Side-chain substitutions in an antibody Fv against FeoA

Methionine offers a binder little to hydrogen-bond with, while lysine and arginine carry charges that are costly to bury. This site on the ferrous iron uptake protein FeoA from Eubacteriales set all three on one helix, beside a loop and several strand residues, so an antibody had to accommodate greasy and charged groups together. Every structure and outcome described here was computed, and none rests on a binding measurement.

Target sequence: MKTLKDVKPGQSAVVDKVLVTGTAKGRLMAMGVLKGATIGVVKVAPLGDPIEVQIKGYNLSFRKSEAEQIMVL

Starting Fv: VH: QVQLVQSGAEVKKPGASVKVSCKASGYNVLDYFMHWVRQAPGQGLEWVGWIFFDEGETFYAQKFRGRVTMTRDTSISTAYMELSRLRSDDTAVYYCARQNIIELRHDLDYWGRGTLVTVSS VL: QAVLTQPPSVSGAPGQRVTISCTGSSSNIGEGLDVHWYQQLPGTAPKLLIYGNNKRASGVPDRFSGSKSGTSASLAITGLQAEDEADYYCQSLDPSLADTVFGGGTQLTVL

Backbone model:
Amino acid sequence: MKTLKDVKPGQSAVVDKVLVTGTAKGRLMAMGVLKGATIGVVKVAPLGDPIEVQIKGYNLSFRKSEAEQIMVL
Amino acid sequence: QVQLVQSGAEVKKPGASVKVSCKASGYNVLDYFMHWVRQAPGQGLEWVGWIFFDEGETFYAQKFRGRVTMTRDTSISTAYMELSRLRSDDTAVYYCARQNIIELRHDLDYWGRGTLVTVSS
Amino acid sequence: QAVLTQPPSVSGAPGQRVTISCTGSSSNIGEGLDVHWYQQLPGTAPKLLIYGNNKRASGVPDRFSGSKSGTSASLAITGLQAEDEADYYCQSLDPSLADTVFGGGTQLTVL
Repeated sequence: MKTLKDVKPGQSAVVDKVLVTGTAKGRLMAMGVLKGATIGVVKVAPLGDPIEVQIKGYNLSFRKSEAEQIMVL
Repeated sequence: QVQLVQSGAEVKKPGASVKVSCKASGYNVLDYFMHWVRQAPGQGLEWVGWIFFDEGETFYAQKFRGRVTMTRDTSISTAYMELSRLRSDDTAVYYCARQNIIELRHDLDYWGRGTLVTVSS
Repeated sequence: QAVLTQPPSVSGAPGQRVTISCTGSSSNIGEGLDVHWYQQLPGTAPKLLIYGNNKRASGVPDRFSGSKSGTSASLAITGLQAEDEADYYCQSLDPSLADTVFGGGTQLTVL
């Protein structure tokens, strides 16, 4: 199963499922991380954490652990 | 054609709970968030939280966590907000409002008429 | 912090132009998060007026316009009319809490 962590800088993927739970899931959904959303990876820090992405004109930073729980098509 | 029809006004005593309903029509509720926003008399708008109809996932403003529960019944396209341990400063009009998720928007494009909840001793 | 600040009141004469500011911070408006505007006529529910900073909702006259620059957004009303007398709210997202946030509201009086 491919995750957001596996998406390379300069590439995009479509969200399939968000496995993050609790308040963190609600926060991600509020920011637009939903099934069917397109997420573009802008850059990845040297140790793979954080991962900067772009969603519809604004940027978010993900921890590696969060990105591993966002399944992509 | 989008309509949000809310339940009628409620009068409650401190310590009680209230459950307000919002019945949606004219669109596929499963694809949208329903927000609850309140307005105390003479005051501005205060966000309470949202529920996503499809998954039933909820997200509450920190101020209301522990006292608010949002639910929905997809078979009748109705969202509910329950607020417990009421106090006088919970007196407000409670609005439901739909979030447009097309193109990752977070504006509230349709609003119910509001439900007045009065909390007095 | 993630508070959206609006003037408590503004006024104008019929036919004039007024603006209502919505001041945020570098962490919300300055990061490219959209601002939306609502009109609340006396005794009624809020109604979406402007979304996505500058797009008019259906049925909204073109004398209403929105803009965003830096850490602030602005609602402009030209050709002011008596029926424009209402409260106006800006709204955005708090990116750190993911909360929906409203400005404090601005009461527009038409003299």

Numbering is sequential along each chain and follows no antibody scheme. Binder residues are marked VH or VL, and the others belong to the target.

In the starting model, VH Phe33, VH Trp50, VH Phe52 and VH Phe59 lay against the target helix, and VH Glu55 paired with Lys25. VL covered Arg27, Met31 and Tyr58. Each mutant was compared with the parent sequence, meaning the best design up to that point.

VH Phe59Tyr/Leu104Ser left predicted binding about the same and was not kept. In CDR-H2, the tyrosine touched Thr23 and Gly26, where phenylalanine had touched Gly26 and Arg27. In CDR-H3, serine retained the leucine's contact with Lys56 but gave up Gly32 and Ile55. That packing may have mattered little, unless the two substitutions offset each other.

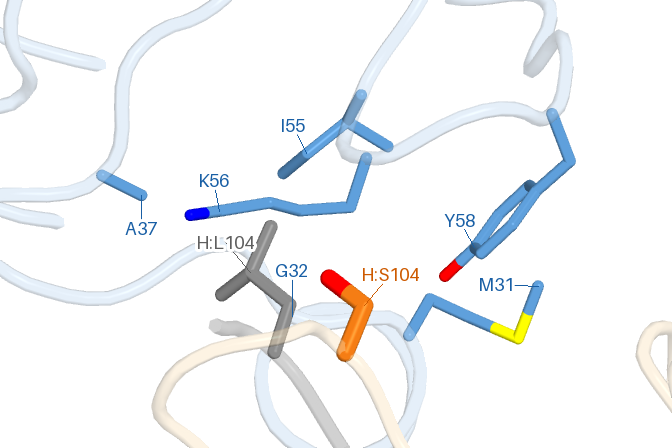
VH Leu104Ser, with the old side chain gray, the new one orange and target residues, including Gly32, Ile55 and Lys56, blue. Only one of the repeated predictions is pictured each time, with dashes for its possible hydrogen bonds; a bond that most other predictions lack is treated as absent in the text.

VH Trp50Pro/VL Leu93Gly was predicted to bind more weakly. The CDR-H2 tryptophan had covered Gly26, Met29 and Ala30, and the CDR-L3 leucine had rested on Met31. The mutant could not be placed reliably on the target. Both substitutions removed nonpolar surface and could have disturbed the backbone, so neither could be blamed alone.

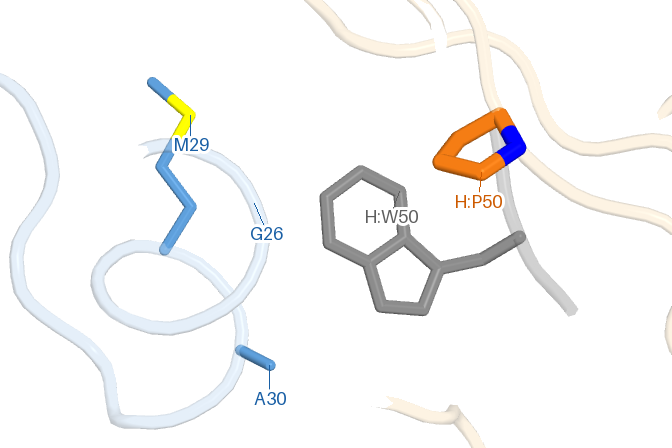
VH Trp50Pro beside target Gly26, Met29 and Ala30.

VL Pro95Lys was predicted to bind far more tightly and became the parent sequence. The CDR-L3 proline had only grazed Met31, whereas lysine packed against it and hydrogen-bonded to the Asn59 backbone. Lysine probably suited this spot because its hydrocarbon stem can lie along methionine while its amine reaches a carbonyl. Elsewhere, VH Ile101 met Leu34 and VL Leu97 gained a backbone hydrogen bond to Arg27, although VH Leu104 left Ile55.

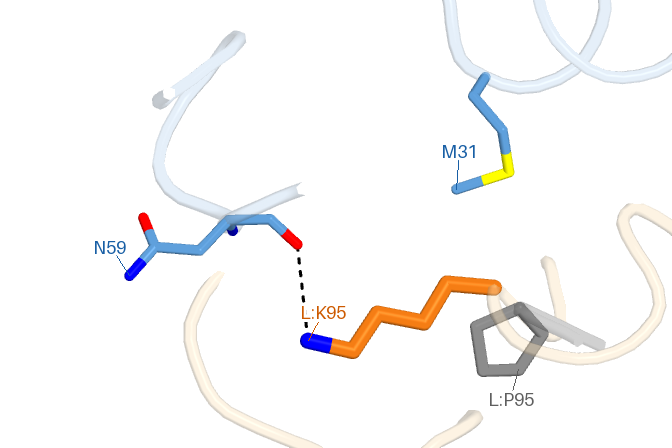
VL Pro95Lys with target Met31 and Asn59.

VH Ile102Leu made no appreciable difference to predicted binding, and the parent sequence stood. Neither isomer at this CDR-H3 position touched the target consistently. The backbone hydrogen bond between VL Leu97 and Arg27 disappeared, which suggested that it contributed little.

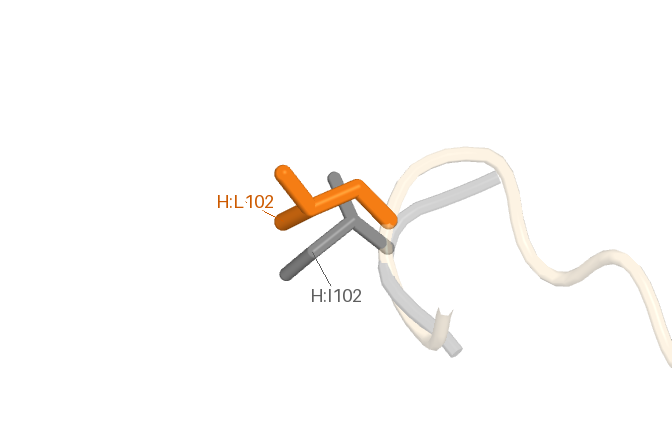
VH Ile102Leu, with no target residue near enough to draw.

With VH Leu104Asp, the Fv was predicted to bind far more weakly. Leucine had packed against Gly32 and Lys56 and made a backbone hydrogen bond to the latter. Aspartate replaced these with a salt bridge to Lys56, while VL Ala98 lost Met31 and VL Leu97 lost its bond to Arg27. Since serine had been tolerated in a double mutant, charge was a likelier cause than size. A salt bridge may not repay the cost of stripping water from a carboxylate.

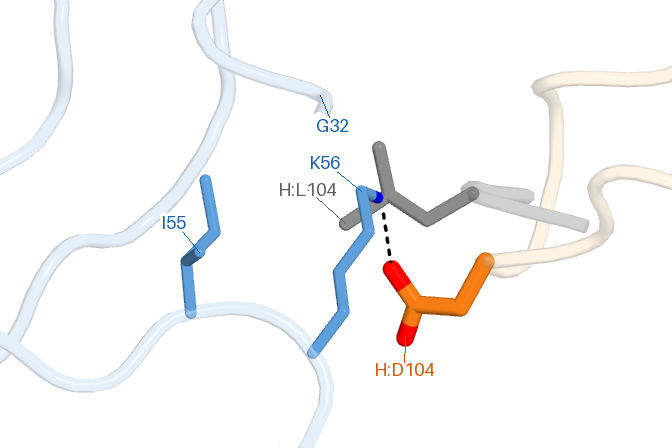
VH Leu104Asp near target Gly32, Ile55 and Lys56.

The VH Phe52Leu mutant was predicted to bind more weakly. The CDR-H2 ring had pressed against Met29, which leucine scarcely reached, and the bond from VL Leu97 to Arg27 was again absent. Aromatic rings interact favorably with methionine sulfur, so leucine probably supplied the greasiness without the same reach or fit.

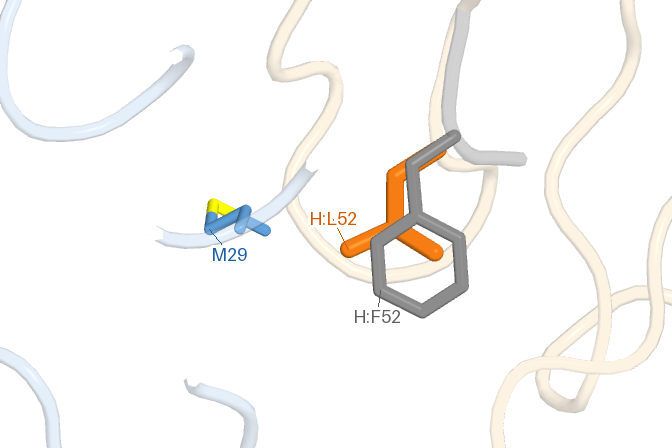
VH Phe52Leu next to target Met29.

VH Phe33Val, in CDR-H1, was predicted to bind far more weakly. This phenylalanine had also lain against Met29, and with valine no dependable model of the complex emerged. A short, branched side chain presumably could not stand in for the ring beside that methionine.

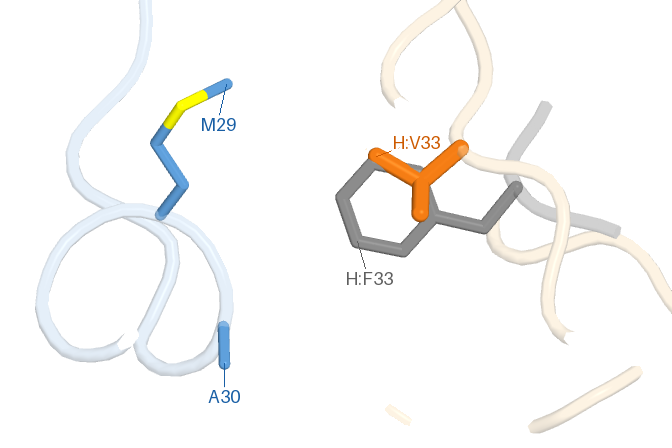
VH Phe33Val with target Met29 and Ala30.

For VL Leu33Met/Ala98Met, the prediction was much weaker binding. The CDR-L1 methionine kept the leucine's contact with Tyr58 and added Met31, while the CDR-L3 methionine touched Arg27 and Met31 as alanine had. However, VL Ser96 and VL Leu97 lost their backbone hydrogen bonds to Arg27, and VH Ile101 left Leu34. Extra bulk in place of alanine may have pushed CDR-L3 off the helix, though neither substitution was tested alone.

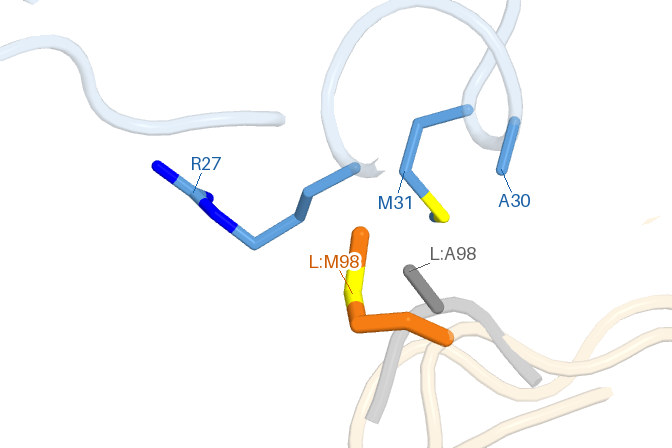
VL Ala98Met beside target Arg27, Ala30 and Met31.

VH Trp50Leu was predicted to bind far more weakly. The tryptophan had spanned Gly26, Met29 and Ala30, and without it the Fv had no well-defined position on the target. Glycine and alanine leave a shallow patch on a helix, which a broad, flat indole probably covered better than a branched leucine could.

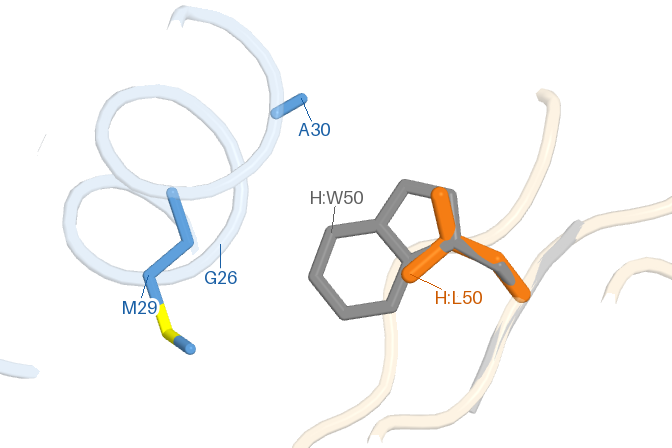
VH Trp50Leu, laid onto the parent sequence's pose, with target Gly26, Met29 and Ala30.

VH Glu57Asp/Thr58Phe was predicted to bind more tightly, and both CDR-H2 substitutions were carried forward. Aspartate preserved the glutamate's packing against Lys25 and Met29 and added a salt bridge to Lys25. Phenylalanine, like threonine, only brushed Gly26, and across the interface VL Lys95 gained contact with Leu60. The shorter acid may have placed its charge better, but the gain could be assigned only to the pair.

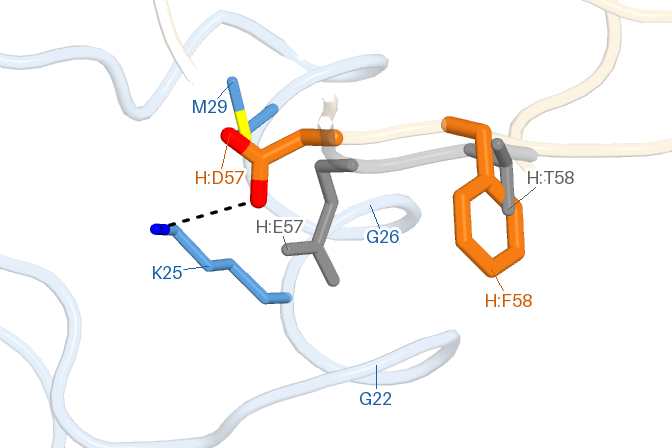
VH Glu57Asp/Thr58Phe with target Gly22, Lys25, Gly26 and Met29.

VH Phe59Leu was predicted to bind about as tightly as the new parent sequence and was not adopted. Leucine held on to Gly26 and Arg27 but lost the ring's contact with Thr23, and VH Arg65 came near the similarly charged Arg27. This position apparently did not require an aromatic ring.

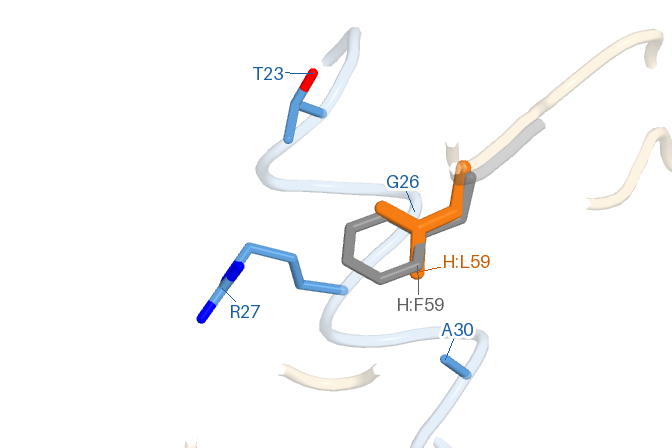
VH Phe59Leu near target Thr23, Gly26, Arg27 and Ala30.

VH Phe52Leu/VL Glu31Gly left predicted binding essentially unchanged and was set aside. This time leucine maintained the packing against Met29, although VH Phe33 lost Met29 and VH Ile101 lost Leu34. In CDR-L1, glutamate had skimmed Gly57 and Tyr58, and glycine skimmed Tyr58 and Asn59. Either the glycine offset the leucine's earlier cost, or the altered CDR-H2 accommodated leucine better.

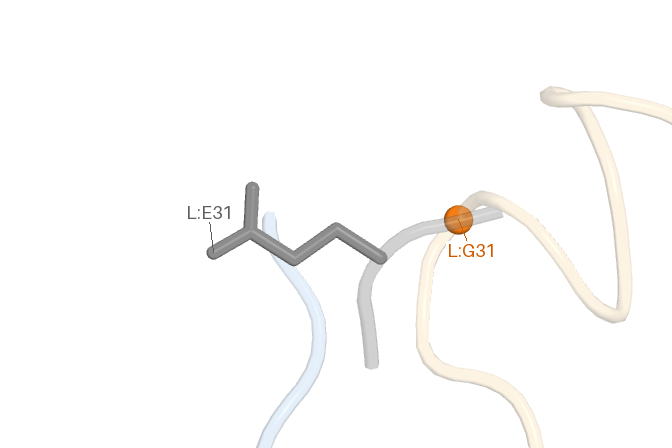
VL Glu31Gly, with no target residue close enough to show.

The VH Trp50Tyr mutant was predicted to bind far more weakly. No trustworthy arrangement replaced the one in which tryptophan lay across Gly26, Met29 and Ala30. Taken with the leucine and proline mutants, this suggested that the patch called for the size and shape of the indole, beyond simple aromatic or hydrophobic character.

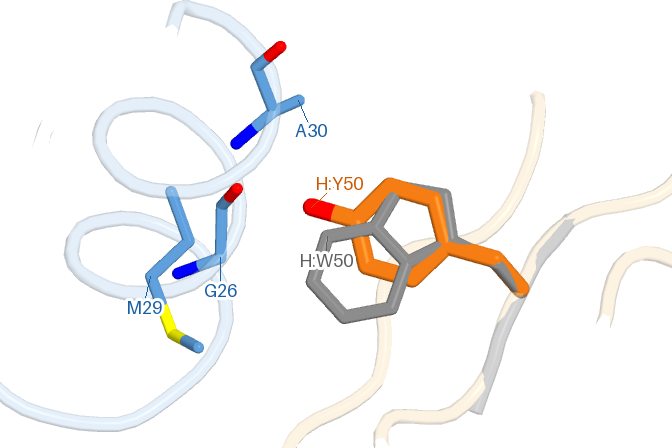
VH Trp50Tyr, superimposed on the parent sequence's pose, with target Gly26, Met29 and Ala30.

Predicted binding was much weaker with VH Phe33Pro. The ring had contacted Met29 and Leu34 in the parent sequence, and the mutant's placement was uncertain. Proline may have strained CDR-H1, but valine had fared similarly, so loss of the large ring was the simpler explanation.

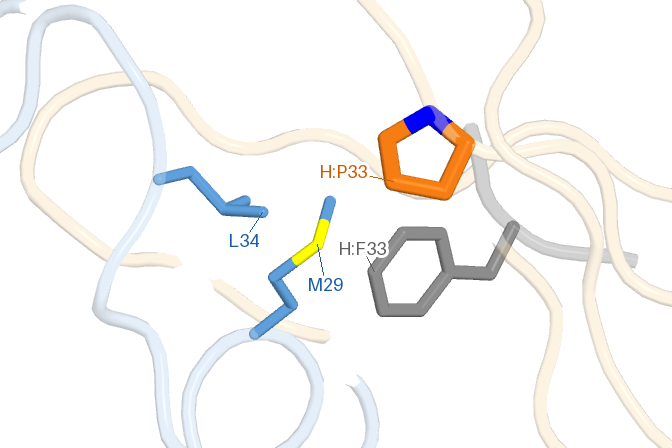
VH Phe33Pro beside target Met29 and Leu34.

VH Met34Ile had little effect on predicted binding and was not retained. Neither side chain made lasting contact with the target, probably because this CDR-H1 position usually faces the antibody's own core. VH Leu104 lost a contact with Ala37 at no evident cost.

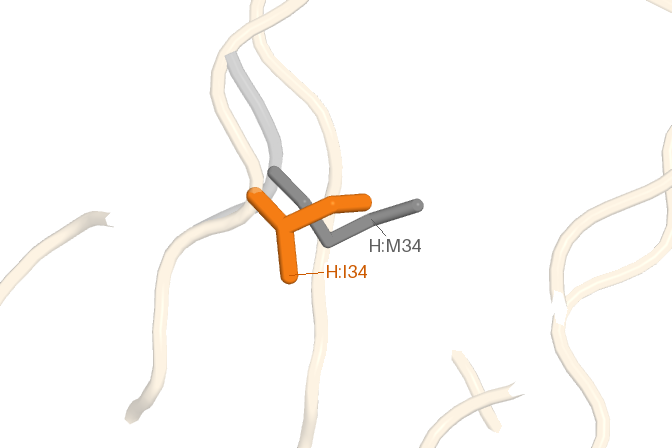
VH Met34Ile, with no target residue within drawing range.

VL Glu31Gly on its own was predicted to bind more tightly and was kept. As before, glancing contacts shifted from Gly57 and Tyr58 to Tyr58 and Asn59, which did not explain the gain. Removing a charge or freeing the loop's backbone may have helped. The result supported the idea that glycine had masked a cost of VH Phe52Leu in the double mutant.

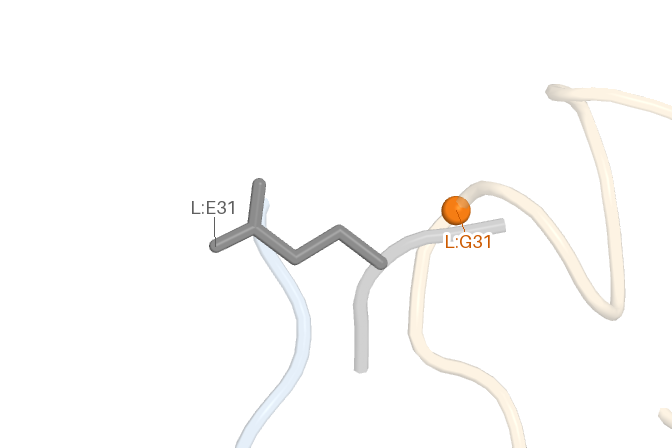
VL Glu31Gly, with no target residue near enough to appear.

The best design of the series combined VH Glu57Asp/Thr58Phe with VL Glu31Gly/Pro95Lys. It was predicted to bind far more tightly than the starting Fv, through a confidently modelled interface.

Final Fv: VH: QVQLVQSGAEVKKPGASVKVSCKASGYNVLDYFMHWVRQAPGQGLEWVGWIFFDEGDFFYAQKFRGRVTMTRDTSISTAYMELSRLRSDDTAVYYCARQNIIELRHDLDYWGRGTLVTVSS VL: QAVLTQPPSVSGAPGQRVTISCTGSSSNIGGGLDVHWYQQLPGTAPKLLIYGNNKRASGVPDRFSGSKSGTSASLAITGLQAEDEADYYCQSLDKSLADTVFGGGTQLTVL

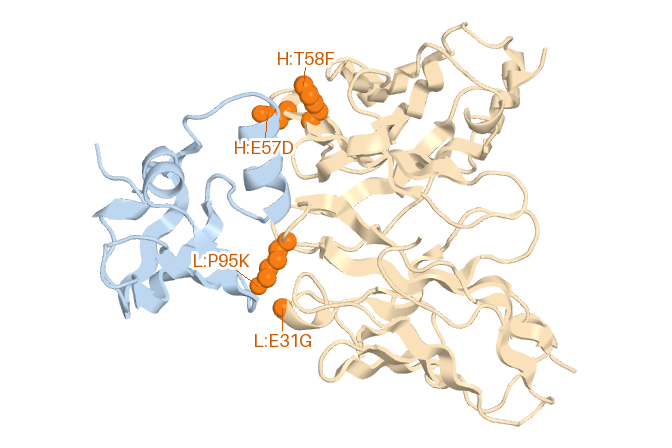
The final complex, with the target pale blue, the binder pale orange and side chains that differ from the start as orange spheres.

Overall, the predictions favored an aromatic enclosure for target Met29, with VH Trp50 lying across Gly26 and Ala30, supported by VH Phe33 and, less strictly, VH Phe52. They favored lysine at VL 95, long enough to lie against Met31 and Leu60 and bond to the Asn59 backbone. Acids at VH 55 and VH 57 faced Lys25, with VH Asp57 preferred in the company of VH Phe58, and glycine was preferred to glutamate at VL 31. VH 34, VH 59 and VH 102 tolerated the similar side chains tried.

The predictions argued against shrinking the rings around Met29, against aspartate at VH 104 despite its salt bridge, and against the paired methionines at VL 33 and VL 98. They favored keeping leucine and alanine at those VL positions, with the CDR-L3 backbone close enough to hydrogen-bond to target Arg27.